The target was the flagellar secretion chaperone FliS from a Gammaproteobacteria bacterium.

Target sequence: MNMTAATVAIDEYRSSGVLGDVERSDAHGLVNLLFKGAIDHMLAANGYIERKQKQEKAVRITKAIAILDGLRSSLNIVDGGEIAQNLDDLYDYMQRRLVVANADDDASIINEVMGLLREIQEAWNTMPYEARI

Starting nanobody, numbered sequentially along the chain: QVQLQESGGGLVQAGGSLRLSCAVSGSILSLKNIGWYRQAPGKQREFVASIDVLLSTKYRDSVKGRFTISRDNAKNTVYLQMNSLKPEDTAVYYCNAEPLSPAEGEPGEDYWGQGTQVTVSS

Co-folded model of the target and the binder:
Amino acid sequence: MNMTAATVAIDEYRSSGVLGDVERSDAHGLVNLLFKGAIDHMLAANGYIERKQKQEKAVRITKAIAILDGLRSSLNIVDGGEIAQNLDDLYDYMQRRLVVANADDDASIINEVMGLLREIQEAWNTMPYEARI
Amino acid sequence: QVQLQESGGGLVQAGGSLRLSCAVSGSILSLKNIGWYRQAPGKQREFVASIDVLLSTKYRDSVKGRFTISRDNAKNTVYLQMNSLKPEDTAVYYCNAEPLSPAEGEPGEDYWGQGTQVTVSS
């Protein structure tokens, strides 16, 4: 797993004050923190859409997009086969949808992206450790 | 809104093969699940196969080992490869898709194609 982009996304997540002292996490745990962070930013963005706070919404959507970029960078596309390529396609789609949600102030698109991410999170957490890449 | 267009049906002799296609208008990546149902005359529509957004597949027991579902994200298309066809497989085959419903507030009606006839002669 390439941890460079995940490290950058973890630093952005930490700057929001969501985590205290981070335990030495394995890659599985770090990816789970990225899922949670992205979902939390998208939930916050929906709240800002409701309150018509465009600048605060844009900041949160931008942070969610950065976390998705970290998740994409962690994929072993060369050796991960069809599943890794499908995940990259999904993360790319989510990022493109979030750009539209930001431009249109459209919470329904954010809900679509959160739903996709929750599906991926569920599969990640039910996968045997030996199969996780 | 999503539209589904089936193709690839036809007449084939028992033991033969057909490949059905379901073209998705819009992005296939917006669909939680997509697959195939079939309906023979006088019978209820029955599940055949599905593939979800994470590539997990499900099959009706009677088609396992003979049918293979797959998807191509770049072409927004799902395929059903049907091998070792039997007269009992004769039906109209419908593409079905479940949209993603990330929250209880999303309207979540399935999408259906118009169907394609598969006829397996003995």
């Amino acid at each position: 797993m390439n941890m460079t982009a995940a490290t950058v996304a973890i630093d952005e997540y930490r700057s929001s004050g969501v985590l205290g002292d981070v335990e030495r996490s394995d890659a599985h745990g770090l990816v789970n923190l990225l899922f949670k962070g992205a979902i939390d930013h998208m939930l916050a963005a929906n709240g800002y859409i409701e309150r018509k706070q465009k600048q605060e919404k844009a900041v949160r959507i931008t942070k969610a997009i950065a976390i998705l970029d970290g998740l994409r960078s962690s994929l072993n596309i060369v050796d991960g086969g069809e599943i890794a390529q499908n995940l990259d396609d999904l993360y790319d789609y989510m990022q493109r949808r979030l750009v539209v949600a930001n431009a249109d102030d459209d919470a329904s698109i954010i809900n679509e992206v959160m739903g996709l991410l929750r599906e991926i999170q569920e599969a990640w957490n039910t996968m045997p450790y030996e199969a996780r890449i | 809104q999503v539209q589904l267009q089936e193709s690839g049906g036809g007449l084939v002799q028992a033991g033969g093969s057909l490949r059905l296609s379901c073209a998705v208008s819009g992005s296939i990546l917006s669909l939680k699940n997509i697959g195939w149902y079939r309906q023979a005359p006088g019978k209820q529509r029955e599940f055949v196969a599905s593939i979800d957004v994470l590539l997990s597949t499900k099959y009706r027991d009677s088609v396992k080992g003979r049918f293979t579902i797959s998807r191509d994200n770049a072409k927004n298309t799902v395929y059903l490869q049907m091998n070792s066809l039997k007269p009992e497989d004769t039906a109209v085959y419908y593409c079905n898709a479940e949209p993603l419903s990330p929250a209880e507030g999303e309207p979540g009606e399935d999408y259906w194609g118009q169907g394609t006839q598969v006829t397996v002669s003995s």

All structures and effects described here came from computational prediction, not measurement, and real binding may differ.

Round 1 tested P102I in the binder's CDR3, where proline had no stable contact with FliS. Predicted affinity was essentially unchanged, and P102 stayed. The isoleucine reached target N111, but that contact apparently added little.

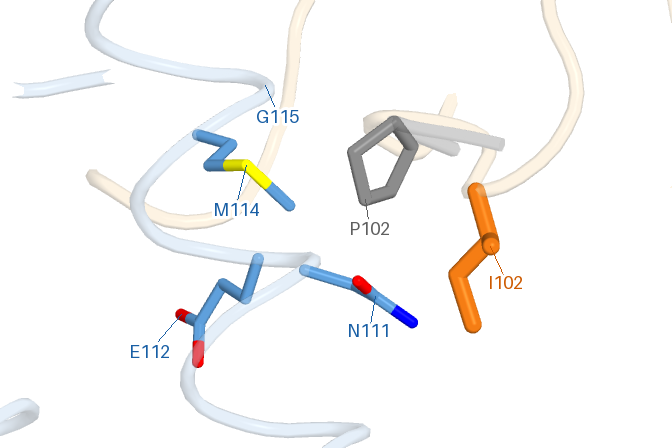
P102I near target N111, E112, M114 and G115, with the old side chain gray, the new one orange and target residues blue. Dashes in these pictures mark polar contacts in a single prediction; the text follows the consensus of the predictions, so the two can differ.

Round 2 made L29F in CDR1, where leucine lay against target D89, L90 and Y93. The swap was a predicted gain and became part of the best design so far. Phenylalanine met the same residues, and its broader ring probably covered them more fully. Elsewhere, binder A103 gained a backbone-to-backbone hydrogen bond with target N111 and contact with N111 and M114, while binder N73 lost its hydrogen bond to target D89.

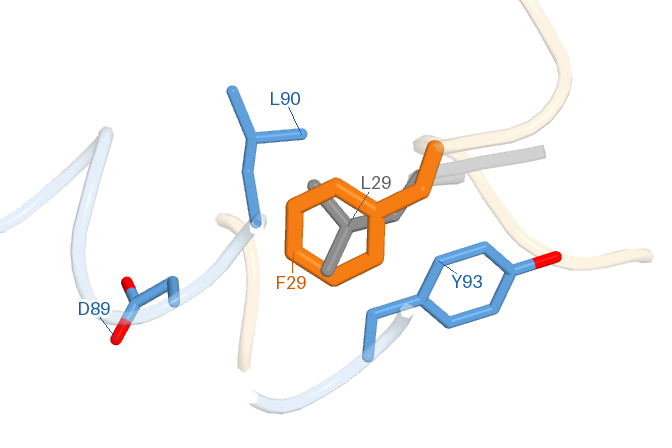
L29F beside target D89, L90 and Y93.

In round 3, S27E replaced a CDR1 serine that rested on target Y93. The calculation strongly disfavored it, and it was dropped. No reliable binding arrangement emerged, so the cause was uncertain; a longer, charged side chain may have fitted poorly beside the tyrosine.

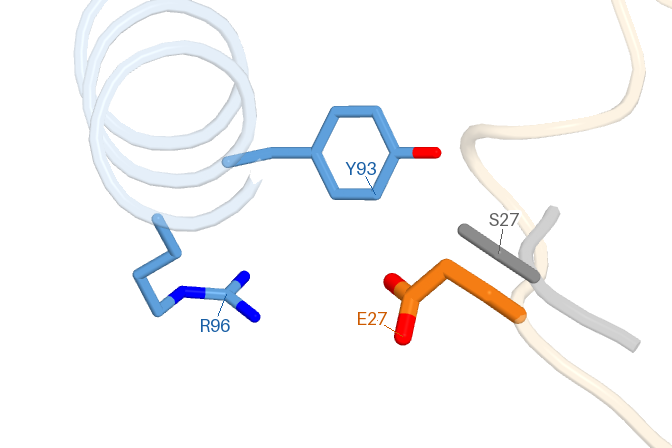
S27E with target Y93 and R96.

Round 4 tried V53T in CDR2. The valine touched target L90 and L116, and its backbone hydrogen-bonded to target N86. Predicted affinity decreased sharply, so V53 remained. Threonine kept the backbone bond but lost both leucine contacts, and the binder shifted, separating its K32 from target E119 and its A103 from target N111. Since the two side chains are similar in size, the likely problem was a hydroxyl facing a hydrophobic patch.

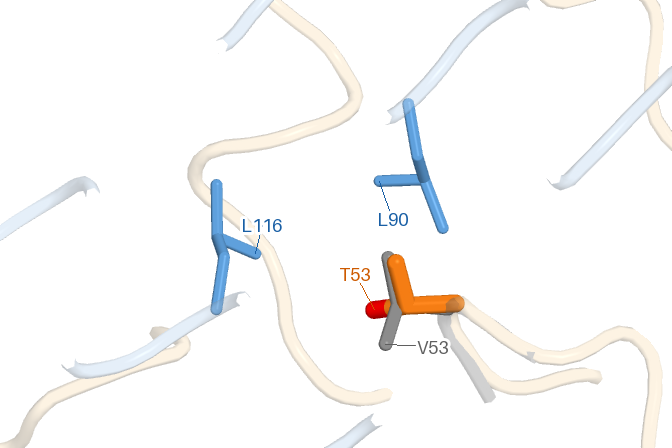
V53T next to target L90 and L116.

Round 5 introduced L55H at a CDR2 leucine lying across target E82, I83 and N86. The result was a large predicted loss, and the swap was discarded. The complex could not be modelled with confidence. Possibly the polar ring was a poor substitute for leucine against I83.

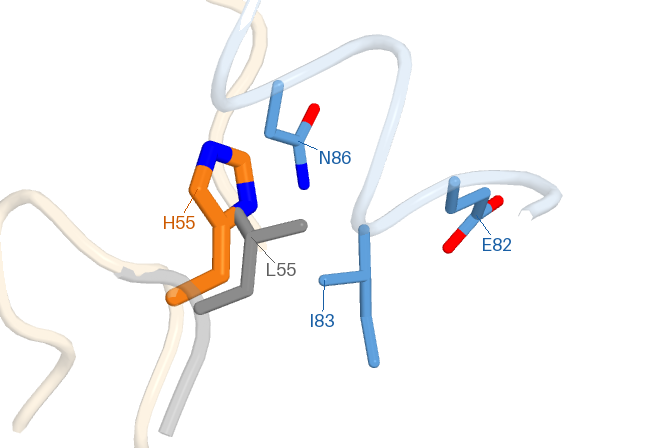
L55H with target E82, I83 and N86.

Round 6 changed the same leucine, still against target E82, I83 and N86, with L55W. This was predicted to weaken binding greatly, and L55 was retained. The binder again had no dependable placement. Taken with histidine, the result suggested that leucine's shape mattered as well as its hydrophobicity.

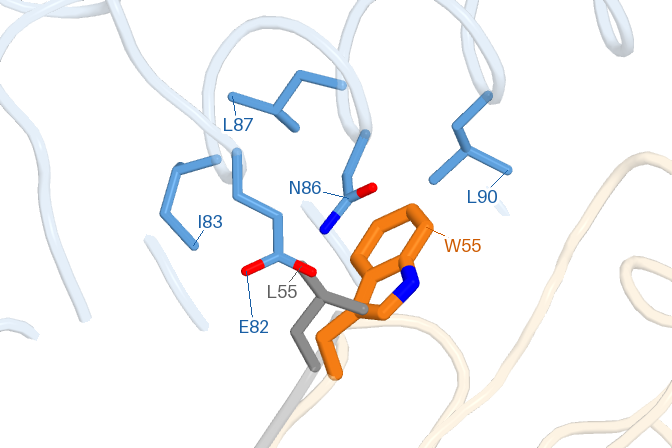
L55W among target E82, I83, N86, L87 and L90.

In round 7, F29V replaced the CDR1 ring covering target D89, L90 and Y93. Predicted affinity decreased steeply, and F29 stayed. No trustworthy contacts could be read, but valine, short and branched at its β-carbon, may have been unable to span that surface.

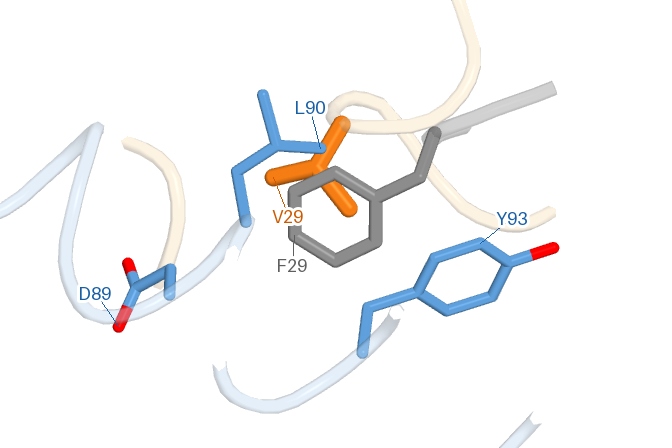
F29V alongside target D89, L90 and Y93.

Round 8 tested L100N in CDR3, where leucine leaned on target L116 and E119. The calculation strongly favored the swap, which joined L29F in the best design so far. Asparagine still touched L116 and now both contacted and hydrogen-bonded to target E112. Binder K32 lost its salt bridge and packing with target E119, and binder V53 lost contact with target L116. Giving the E112 carboxylate an amide partner plausibly outweighed those losses.

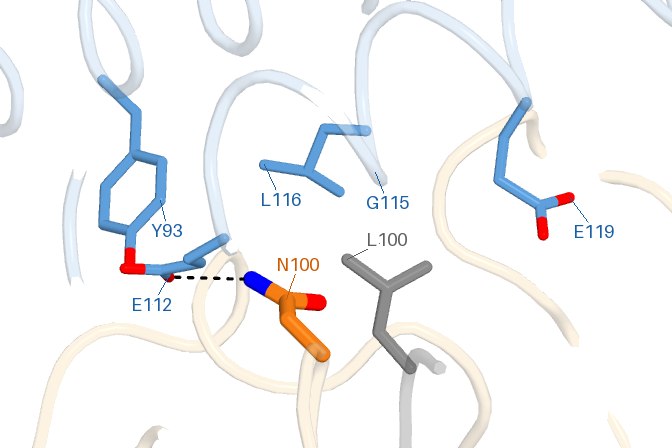
L100N with target Y93, E112, G115, L116 and E119.

Round 9 applied S27H to the CDR1 serine beside target Y93. A large predicted loss followed, and serine was kept. Histidine still touched Y93, and binder K32 regained its salt bridge to target E119. However, binder N100 traded its packing and original hydrogen bond with target E112 for a bond to that residue's backbone. Extra bulk at position 27 may have altered how the binder sat.

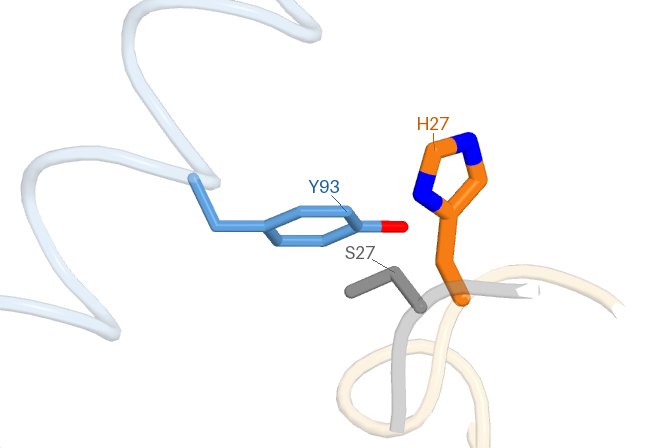
S27H beside target Y93.

Round 10 made E104P at a CDR3 glutamate with no lasting target contact. The calculation was indifferent, and the best design so far kept E104. Proline formed no steady contact either, suggesting that this position contributed little to the interface.

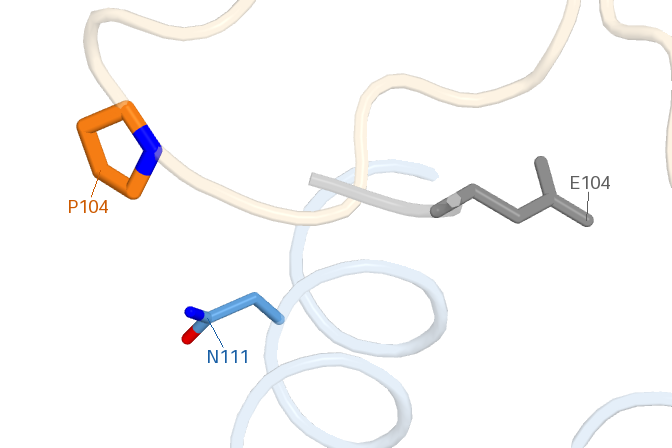
E104P near target N111, with the old binder overlaid on the new pose.

In round 11, L54W replaced the CDR2 leucine that touched target I120. It was heavily disfavored by the calculation and set aside. The prediction gave no convincing complex; the indole may simply have been too large for the space around I120.

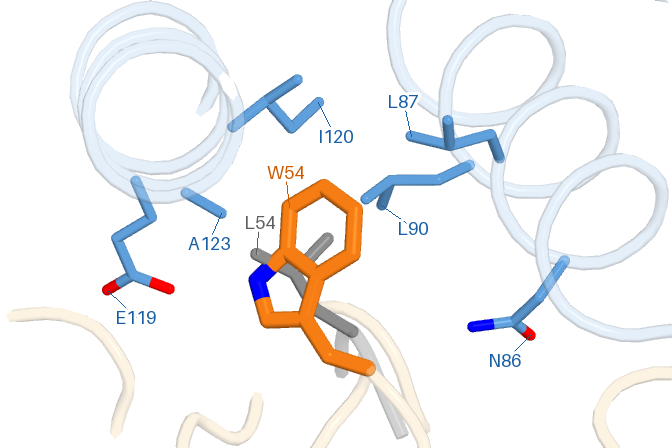
L54W among target N86, L87, L90, E119, I120 and A123.

Round 12 tried A103G in CDR3, where alanine by then had no consistent contact with FliS. Predicted affinity held about level, and A103 remained. Glycine also found no steady partner, so the methyl group appeared dispensable.

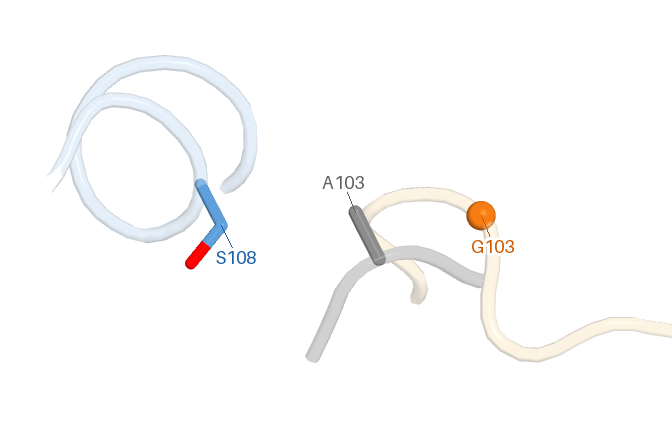
A103G near target S108.

Round 13 tested V53Y. This CDR2 valine now touched target L90 and retained its backbone hydrogen bond to target N86. The swap was predicted to weaken binding substantially and was not adopted. Tyrosine preserved both interactions and also reached target L116 and E119, so the contacts did not explain the loss. Like threonine, it may have brought unwanted polarity, here with added bulk.

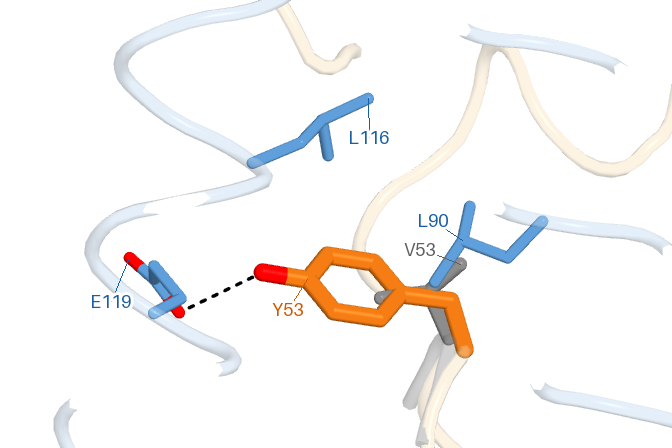
V53Y with target L90, L116 and E119.

Round 14 introduced S30Y at a CDR1 serine that only grazed target Y93 and E112. Predicted affinity decreased greatly, and S30 stayed. Tyrosine settled against target Y93 and R97, and binder K32 recovered its salt bridge to target E119, but binder N100 lost its hydrogen bond to target E112. That bond was probably worth more than the added contacts.

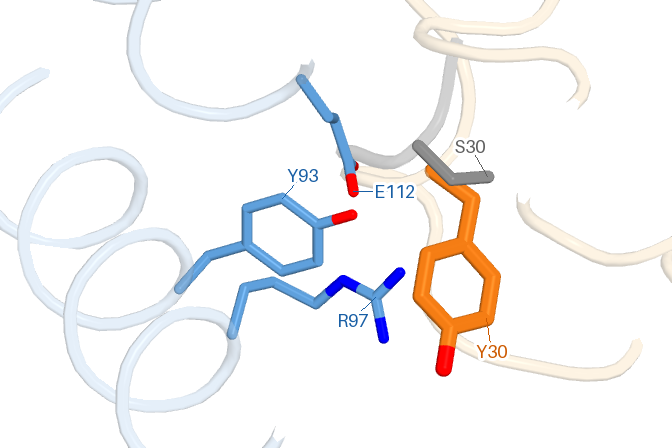
S30Y beside target Y93, R97 and E112.

In round 15, S30R changed the same serine at the edge of target Y93 and E112. The calculation strongly disfavored it, leaving the best design so far unchanged. Arginine placed its positive charge near target R97, and the bond from binder N100 to target E112 disappeared again. Repulsion may have contributed, although the tyrosine result pointed to bulk and the lost bond as shared causes.

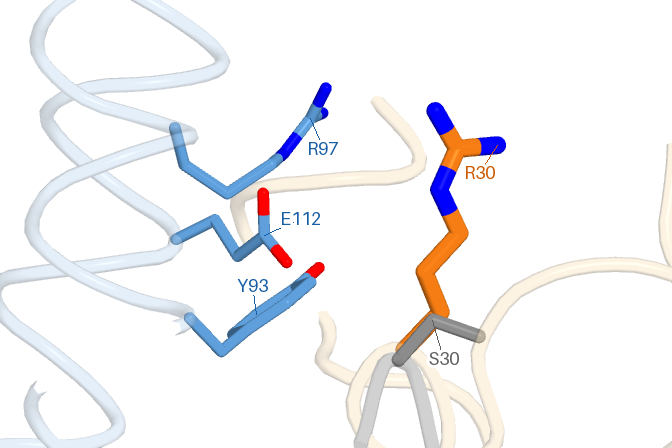
S30R with target Y93, R97 and E112.

Round 16 made F29I at the CDR1 phenylalanine lying on target D89, L90 and Y93. It brought a large predicted loss, and F29 was kept. The binder could not be placed reliably. Because leucine had been tolerated and is the same size, the β-branching shared by isoleucine and valine seemed a likelier cause than size alone.

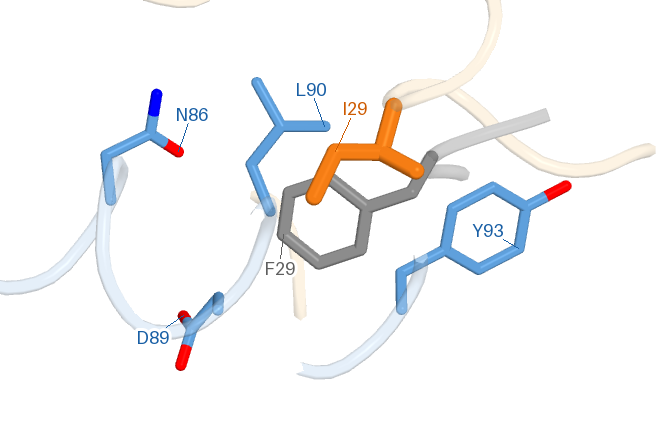
F29I near target N86, D89, L90 and Y93.

The best design overall was L29F+L100N, with a confidently modelled interface and a large predicted gain over the starting nanobody.

Final sequence: QVQLQESGGGLVQAGGSLRLSCAVSGSIFSLKNIGWYRQAPGKQREFVASIDVLLSTKYRDSVKGRFTISRDNAKNTVYLQMNSLKPEDTAVYYCNAEPNSPAEGEPGEDYWGQGTQVTVSS

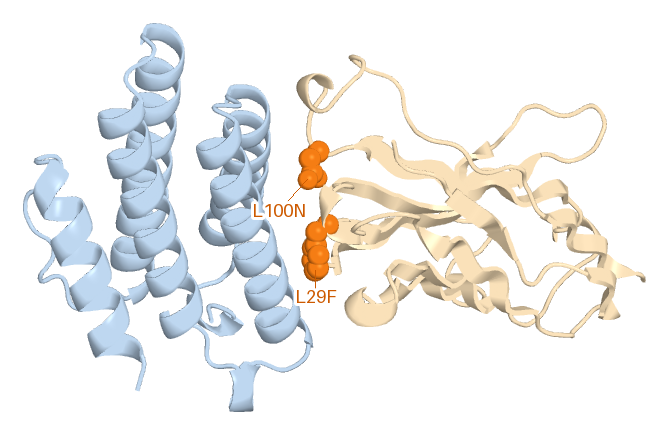
The whole final complex, with FliS pale blue, the binder pale orange and the L29F+L100N side chains as orange spheres.

On this helical face of FliS, the predictions favored closely fitted hydrophobic side chains supported by well-placed hydrogen bonds. Binder position 29 did best with phenylalanine over target D89, L90 and Y93, and position 100 with asparagine bonded to target E112, which binder S101 also touched. In CDR2, aliphatic residues were preferred over the alternatives tried: V53 on target L90, L54 on target I120, and L55 on target E82, I83 and N86. The binder's V53 backbone and framework N73 both hydrogen-bonded to N86. Small serines were favored at binder positions 27 and 30, near target Y93.

The predictions argued against β-branched residues at binder position 29, threonine or tyrosine at 53, bulky rings at 54 and 55, and larger side chains at 27 and 30. Swaps at 102 to 104 made little difference. Extra contacts, even a salt bridge to target E119, gave no predicted advantage when they came with a disturbed bond between binder N100 and target E112.